The target is a DinB-like domain-containing protein from Armatimonas, or possibly one domain of it.

Target sequence: MTRQQRHWQAIEQQKTEVLRRLEALTPTQAQQGDWSAAQVAYHLMRAEELLPAPPDGSSTRRKPVFYVGCALLRAAVSIPSKAREEPRGDLPLSELKARWAASRETLQATLATAAPGERVAQHPVFGALDAESYLRMLEAHLTYHLKRWPA

The starting design is a helical minibinder of 94 residues: MVKKFLKAVKKVVKKNPKNVKKQIEAFIEELEDDIEEEEDEKRIKYFKVTIKILRKLQKMDDKKLVEVFIELLDILFPPDEDVEGLEELEKKID

Modelled complex:
Amino acid sequence: MTRQQRHWQAIEQQKTEVLRRLEALTPTQAQQGDWSAAQVAYHLMRAEELLPAPPDGSSTRRKPVFYVGCALLRAAVSIPSKAREEPRGDLPLSELKARWAASRETLQATLATAAPGERVAQHPVFGALDAESYLRMLEAHLTYHLKRWPA
Amino acid sequence: MVKKFLKAVKKVVKKNPKNVKKQIEAFIEELEDDIEEEEDEKRIKYFKVTIKILRKLQKMDDKKLVEVFIELLDILFPPDEDVEGLEELEKKID
């Protein structure tokens, strides 16, 4: 199994676990706190909607900031920062699931055709990311929020 | 965005060096994962010297760790892969 396939399997399992945790809560419980469980799930889904970028012919190379960021995320180290978009706790669960599934279907199609080193995502800190780097970053990001899950 | 992130990381290092020390192994693991499949010899050396410095940081007292880790970050974040700068830092710390 390739490293890319390993990361894909991990983020599929992590998405399932996020949704399982959220589904175990009443709507009131899911919206409690700041950041609430609903806000965290929205934030994770929304990152997957916003970060993909169409190929532009550029090649990608991992920068040192990528390794530092992924290490800190995987270790659940809190770094003060603003989310790129304000998290929402009021999105209906069915809409969250549908949008996250659609985003993952689009990503899967992109992975099937992406050339080695081809940009598939643009991160405001990490820059242009190829398929393996993007999946690795998504796994680190999901790990961070699963380890720091509300309540 | 990169400069803002770097400032935030430095702030975390200064505030809680014991927690940072615990996280150094995760940083090493990220770099080691890439070395096994990397073909560019200069890039491999860049990762290996970085790992050497990180392993020395694991053995330092908190005050020294903060000083050296901030210096390491300043070498790493420019995109120029400064192997010579890393080698100079590694050589001067023991």

The site centers on a largely hydrophobic target helix, P64 to A75, flanked by loops bearing V77, I79 and V125 and by the arginines R3, R61, R62, R74 and R136. All structures and binding outcomes here are computed, not measured. Each design makes substitutions in the running best binder and is compared with it.

## Positions 43 and 81

Is R43A+E81D expected to keep, gain or lose binding? It is likely to lose a great deal. Binder R43, on helix 3, hydrogen-bonds to the target's Y67 and R62 backbone, while loop residue E81 forms a salt bridge with target R61. The variant has no reliable pose, and neither shortened side chain can be blamed alone.

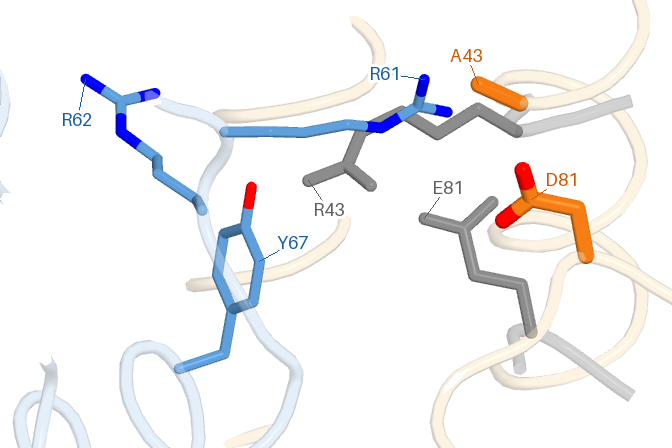
R43A+E81D, overlaid on the earlier pose near target R61, R62 and Y67, with old side chains gray, new ones orange and target residues blue. Only one of the repeated predictions is pictured each time, with dashes for its possible hydrogen bonds; some don't hold up in repeat predictions, and the text doesn't count them.

## Position 12

Is V12I predicted to be harmful or helpful? Harmful, apparently. On helix 1, valine rests against target I79, whereas isoleucine meets target V77 instead. The extra carbon may fit this loop less well.

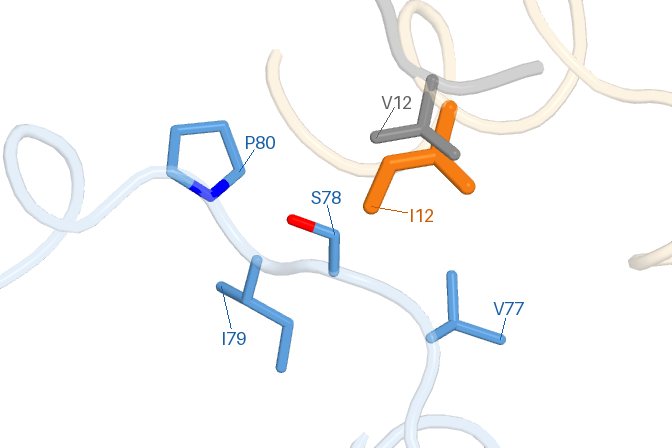
V12I beside target V77 to P80.

## Position 19

After N19D, is the binder predicted to attach better? No, less well. Both side chains, on helix 2, only graze target V77. Binder F5 loses contact with target V68, but the local contacts offer no clear explanation.

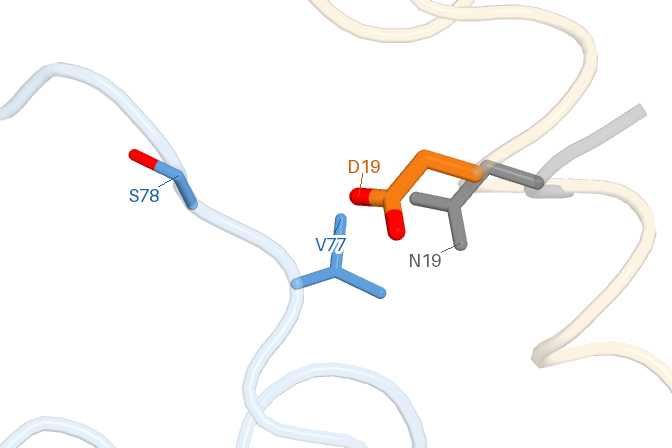
N19D near target V77 and S78.

## Position 5

Is F5M expected to enhance or reduce affinity? It is expected to reduce it sharply. Binder F5, on helix 1, lies against target V65, V68 and V125, and with methionine no dependable pose emerges. A flexible chain probably cannot replace the broad, rigid ring.

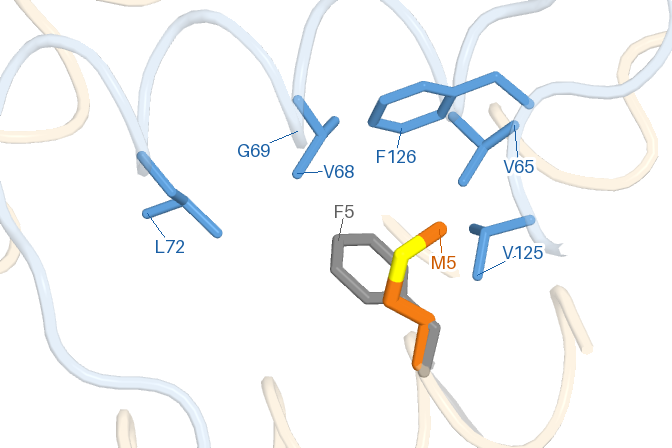
F5M, overlaid on the earlier pose near target V65, V68 and V125.

## Positions 14 and 27

Should K14E+F27L be avoided? Yes, predicted binding drops steeply. Binder K14, on helix 1, has no lasting target contact, while F27, on helix 2, covers target Y67 and V68. The variant's placement is uncertain, leaving the charge reversal and the lost ring inseparable.

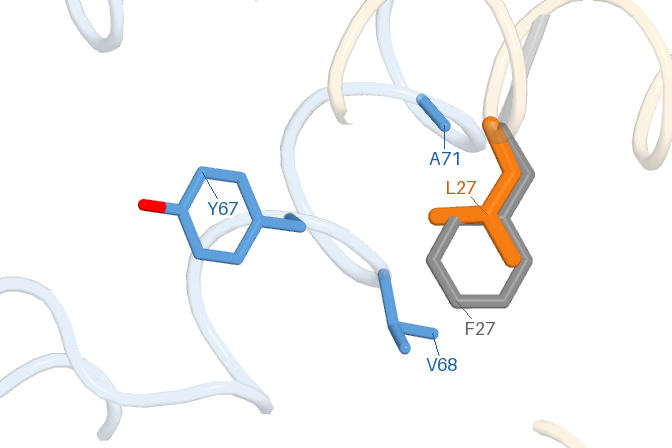
F27L beside target Y67, V68 and A71.

## Position 78

What is the predicted verdict on P78L: help, hindrance or neither? A help, and it becomes the running best. The loop proline makes no steady contact, and leucine only brushes target P64. The benefit may be indirect: binder V2 and L76 gain contacts with target V125 and V68 respectively, though some contacts elsewhere disappear.

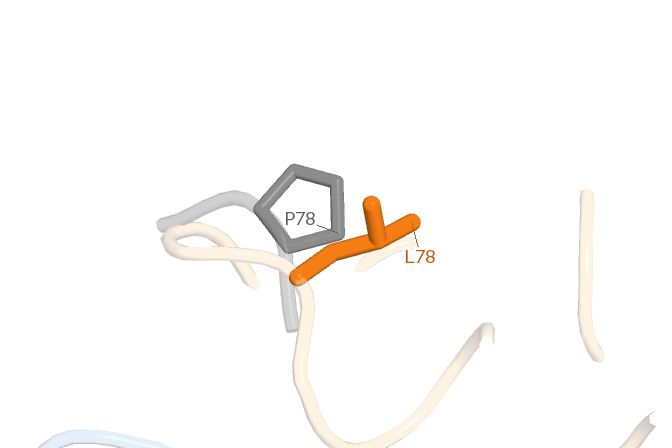
P78L, with no target residue close enough to draw.

## Positions 5 and 73

Is F5L+L73Q expected to keep, gain or lose binding? It is likely to lose heavily. Binder F5 now touches target V65, G69, I79 and V125, and L73, on helix 4, skims target V68. No reliable pose remains. Losing the ring again is a plausible cause, but polar glutamine could also contribute.

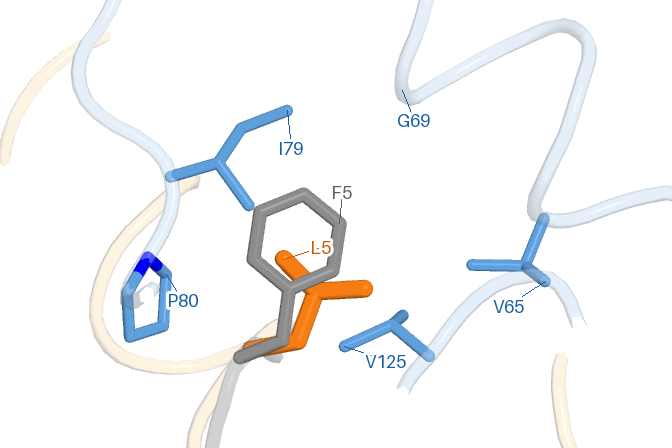
F5L near target V65, G69, I79 and V125.

## Positions 19 and 81

Is N19F+E81Y predicted to be harmful or helpful? Very harmful, apparently. Binder N19 hardly reaches target V77, while E81 pairs with target R61 and touches P64. With both aromatic rings introduced, the binder cannot be placed confidently, and either could be responsible.

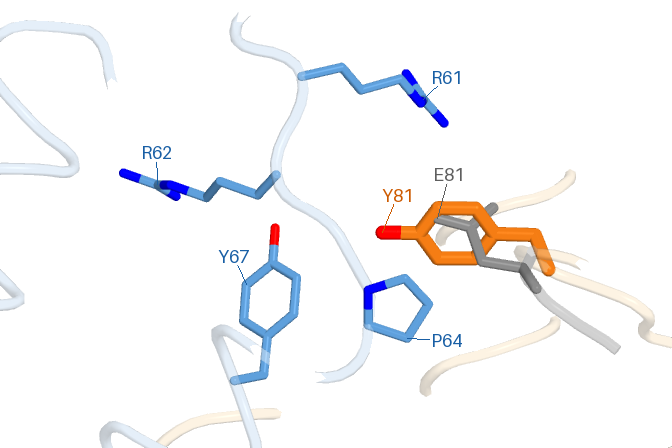
E81Y, overlaid on the earlier pose near target R61, R62, P64 and Y67.

## Positions 19 and 76

After N19D+L76M, is the binder predicted to attach better? Yes, and both substitutions carry forward. Binder D19 has no steady contact. On helix 4, M76 keeps leucine's contact with target V68 and adds a backbone-to-backbone hydrogen bond with target V65. Since N19D alone was unfavorable earlier, methionine seems the likelier contributor, though it is not tested separately.

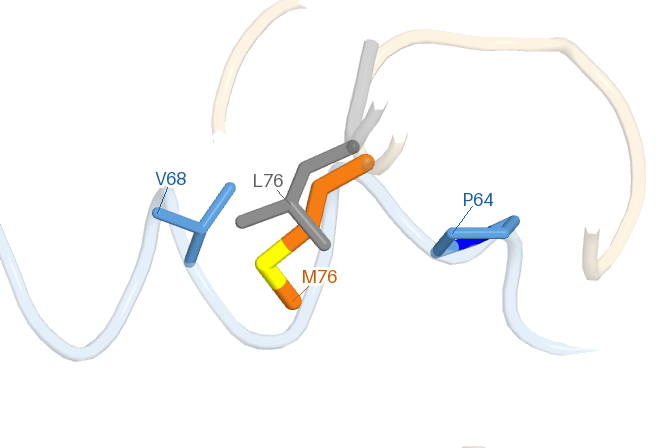
L76M beside target P64 and V68.

## Positions 8 and 27

Is A8M+F27L expected to enhance or reduce affinity? It is expected to enhance it, giving a new running best. On helix 1, methionine reaches target L72 and I79, where alanine made no steady contact. Binder L27 retains the ring's contacts with target Y67, V68 and A71. The added hydrophobic reach may explain the gain, and F27L is evidently tolerable in this setting.

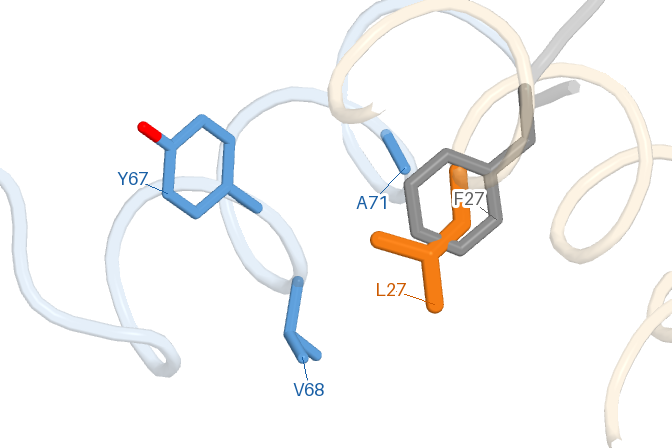
F27L against target Y67, V68 and A71.

## Positions 23 and 37

Should Q23F+E37M be avoided? No, it boosts predicted binding, and both are kept. On helix 2, glutamine touches only target L72, whereas phenylalanine spreads across V68, A71 and L72. Binder M37 stays against target R3, giving up glutamate's salt bridge but also its like-charge proximity to target E132. Either better hydrophobic coverage or less repulsion could help.

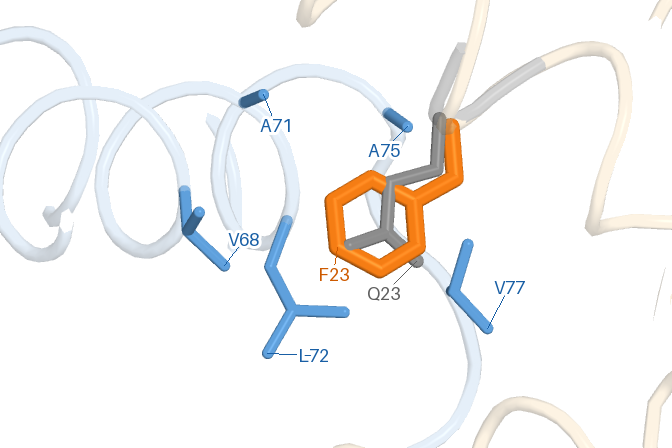
Q23F beside target V68, A71 and L72.

## Positions 1 and 81

What is the predicted verdict on M1G+E81P? Neither help nor hindrance, so the running best stands. Glycine loosens the binder terminus's contact with target P124, and proline gives up E81's contacts with target R61 and P64. These peripheral interactions appear dispensable.

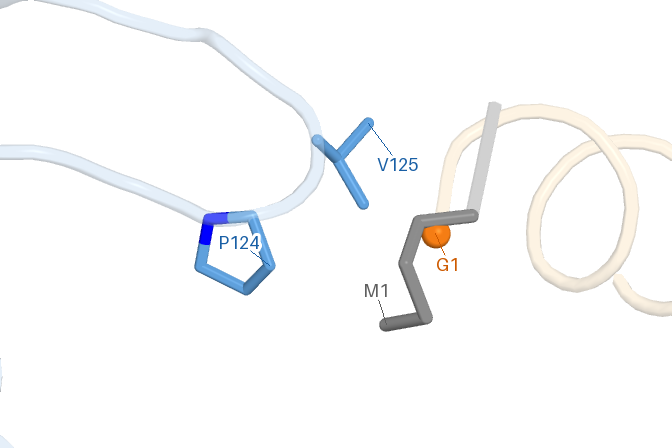
M1G near target P124 and V125.

## Positions 19 and 33

Is D19G+D33N expected to keep, gain or lose binding? It is likely to keep it, and is not carried forward. Glycine weakens the contact binder D19 now makes with target V77. On helix 2, N33 preserves aspartate's backbone hydrogen bond to target R3, which seems not to need the charge.

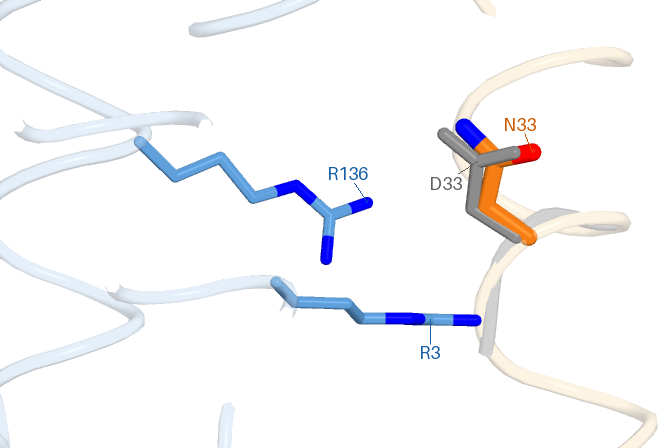
D33N near target R3 and R136.

## Position 43

Is R43M predicted to be harmful or helpful? Neither, apparently, so arginine stays. Methionine loses the hydrogen bonds to target R62 and Y67, and binder D40 loses its salt bridge with target R61. Removing a positive charge beside R61 may offset those losses.

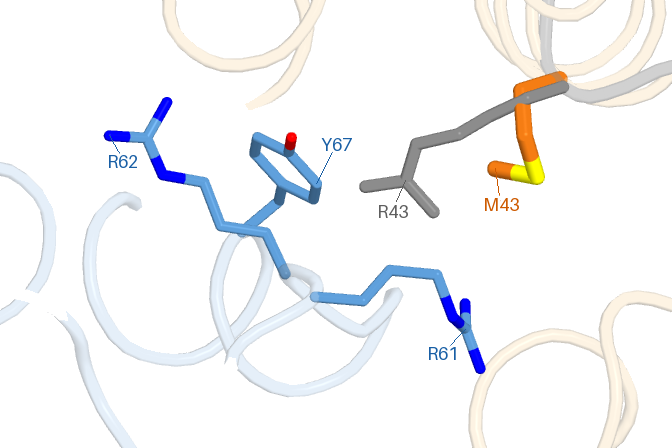
R43M near target R61, R62 and Y67.

## Positions 8 and 34

After M8V+D34W, is the binder predicted to attach better? No, about as before, and neither is kept. Valine retreats from target L72 and A83, only grazing I79 and P80. On helix 2, tryptophan trades aspartate's salt bridges with target R3, R62 and R136 for packing against R62, F66, Y67, E132 and R136. The new packing may compensate for the losses.

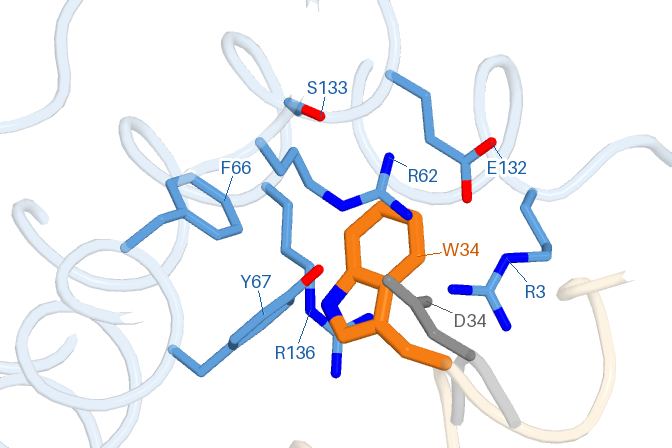
D34W among target R3, R62, F66, Y67, E132 and R136.

## Position 81

Is E81V expected to enhance or reduce affinity? Neither is expected, and glutamate stays. Valine keeps the contact with target P64 but loses the salt bridge with target R61, again suggesting that this ion pair adds little.

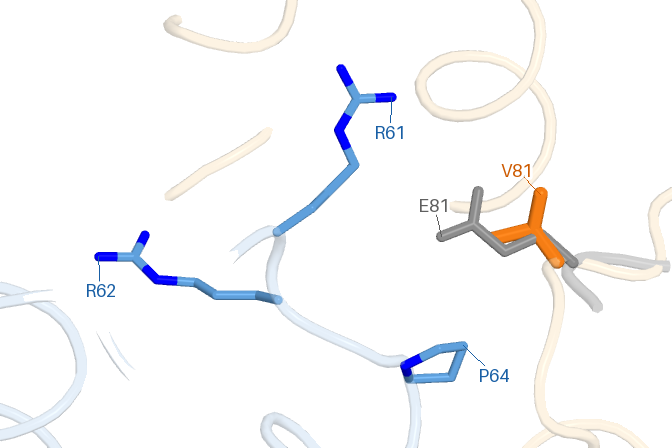
E81V near target R61, R62 and P64.

## Positions 23 and 43

Should F23D+R43D be avoided? Yes, predicted binding falls sharply. Binder D23 abandons target V68, A71 and L72, touching only A75. Binder D43 gains a salt bridge with target R61 but loses arginine's hydrogen bonds. Since R43M also lost those with no net effect, replacing the ring with a charge beside hydrophobic surface is the likelier cause.

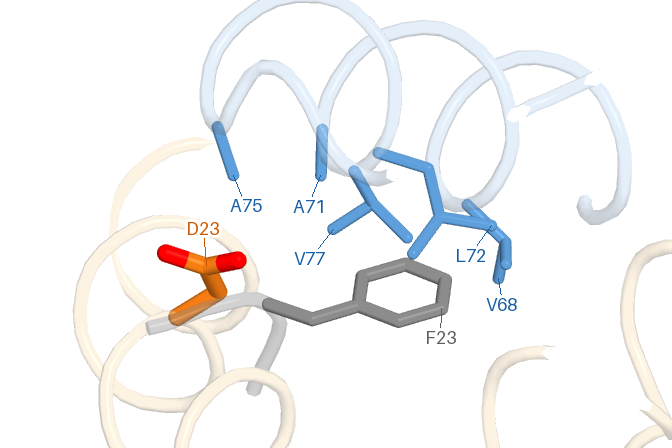
F23D beside target V68, A71, L72 and A75.

## What the target wants

The best design carries A8M+N19D+Q23F+F27L+E37M+L76M+P78L and is predicted to bind far better than the start.

Final sequence: MVKKFLKMVKKVVKKNPKDVKKFIEALIEELEDDIEMEEDEKRIKYFKVTIKILRKLQKMDDKKLVEVFIELLDIMFLPDEDVEGLEELEKKID

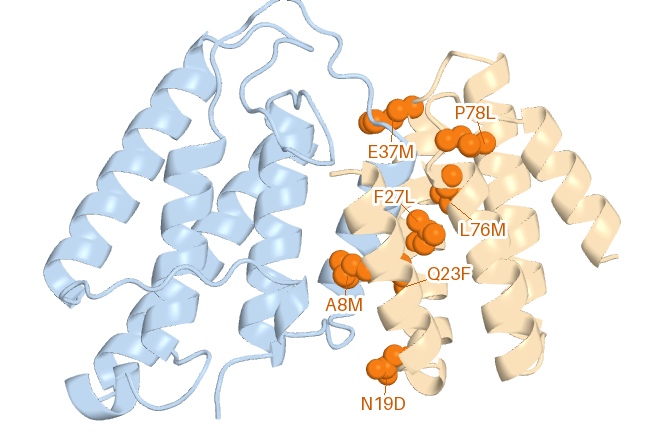
The final complex, with the target pale blue, the binder pale orange and side chains that differ from the start as orange spheres.

The predictions favor hydrophobic coverage of target Y67, V68, A71, L72 and the neighboring loops. In the binder, that means phenylalanine at 5 and 23, methionine at 8 and 76, leucine at 27, and valine rather than isoleucine at 12. Leucine at 78 helps with little direct contact. Among the retained substitutions, only P78L shows a benefit on its own.

Binder E29, E30 and D34 supply acids for the target's arginines, although the tryptophan variant suggests that packing can stand in at 34. Positions 1, 33, 43 and 81 tolerate some uncharged replacements. The predictions argue against removing the ring at 5 or putting a charge at 23, and warn against R43A+E81D, K14E+F27L and N19F+E81Y as pairs.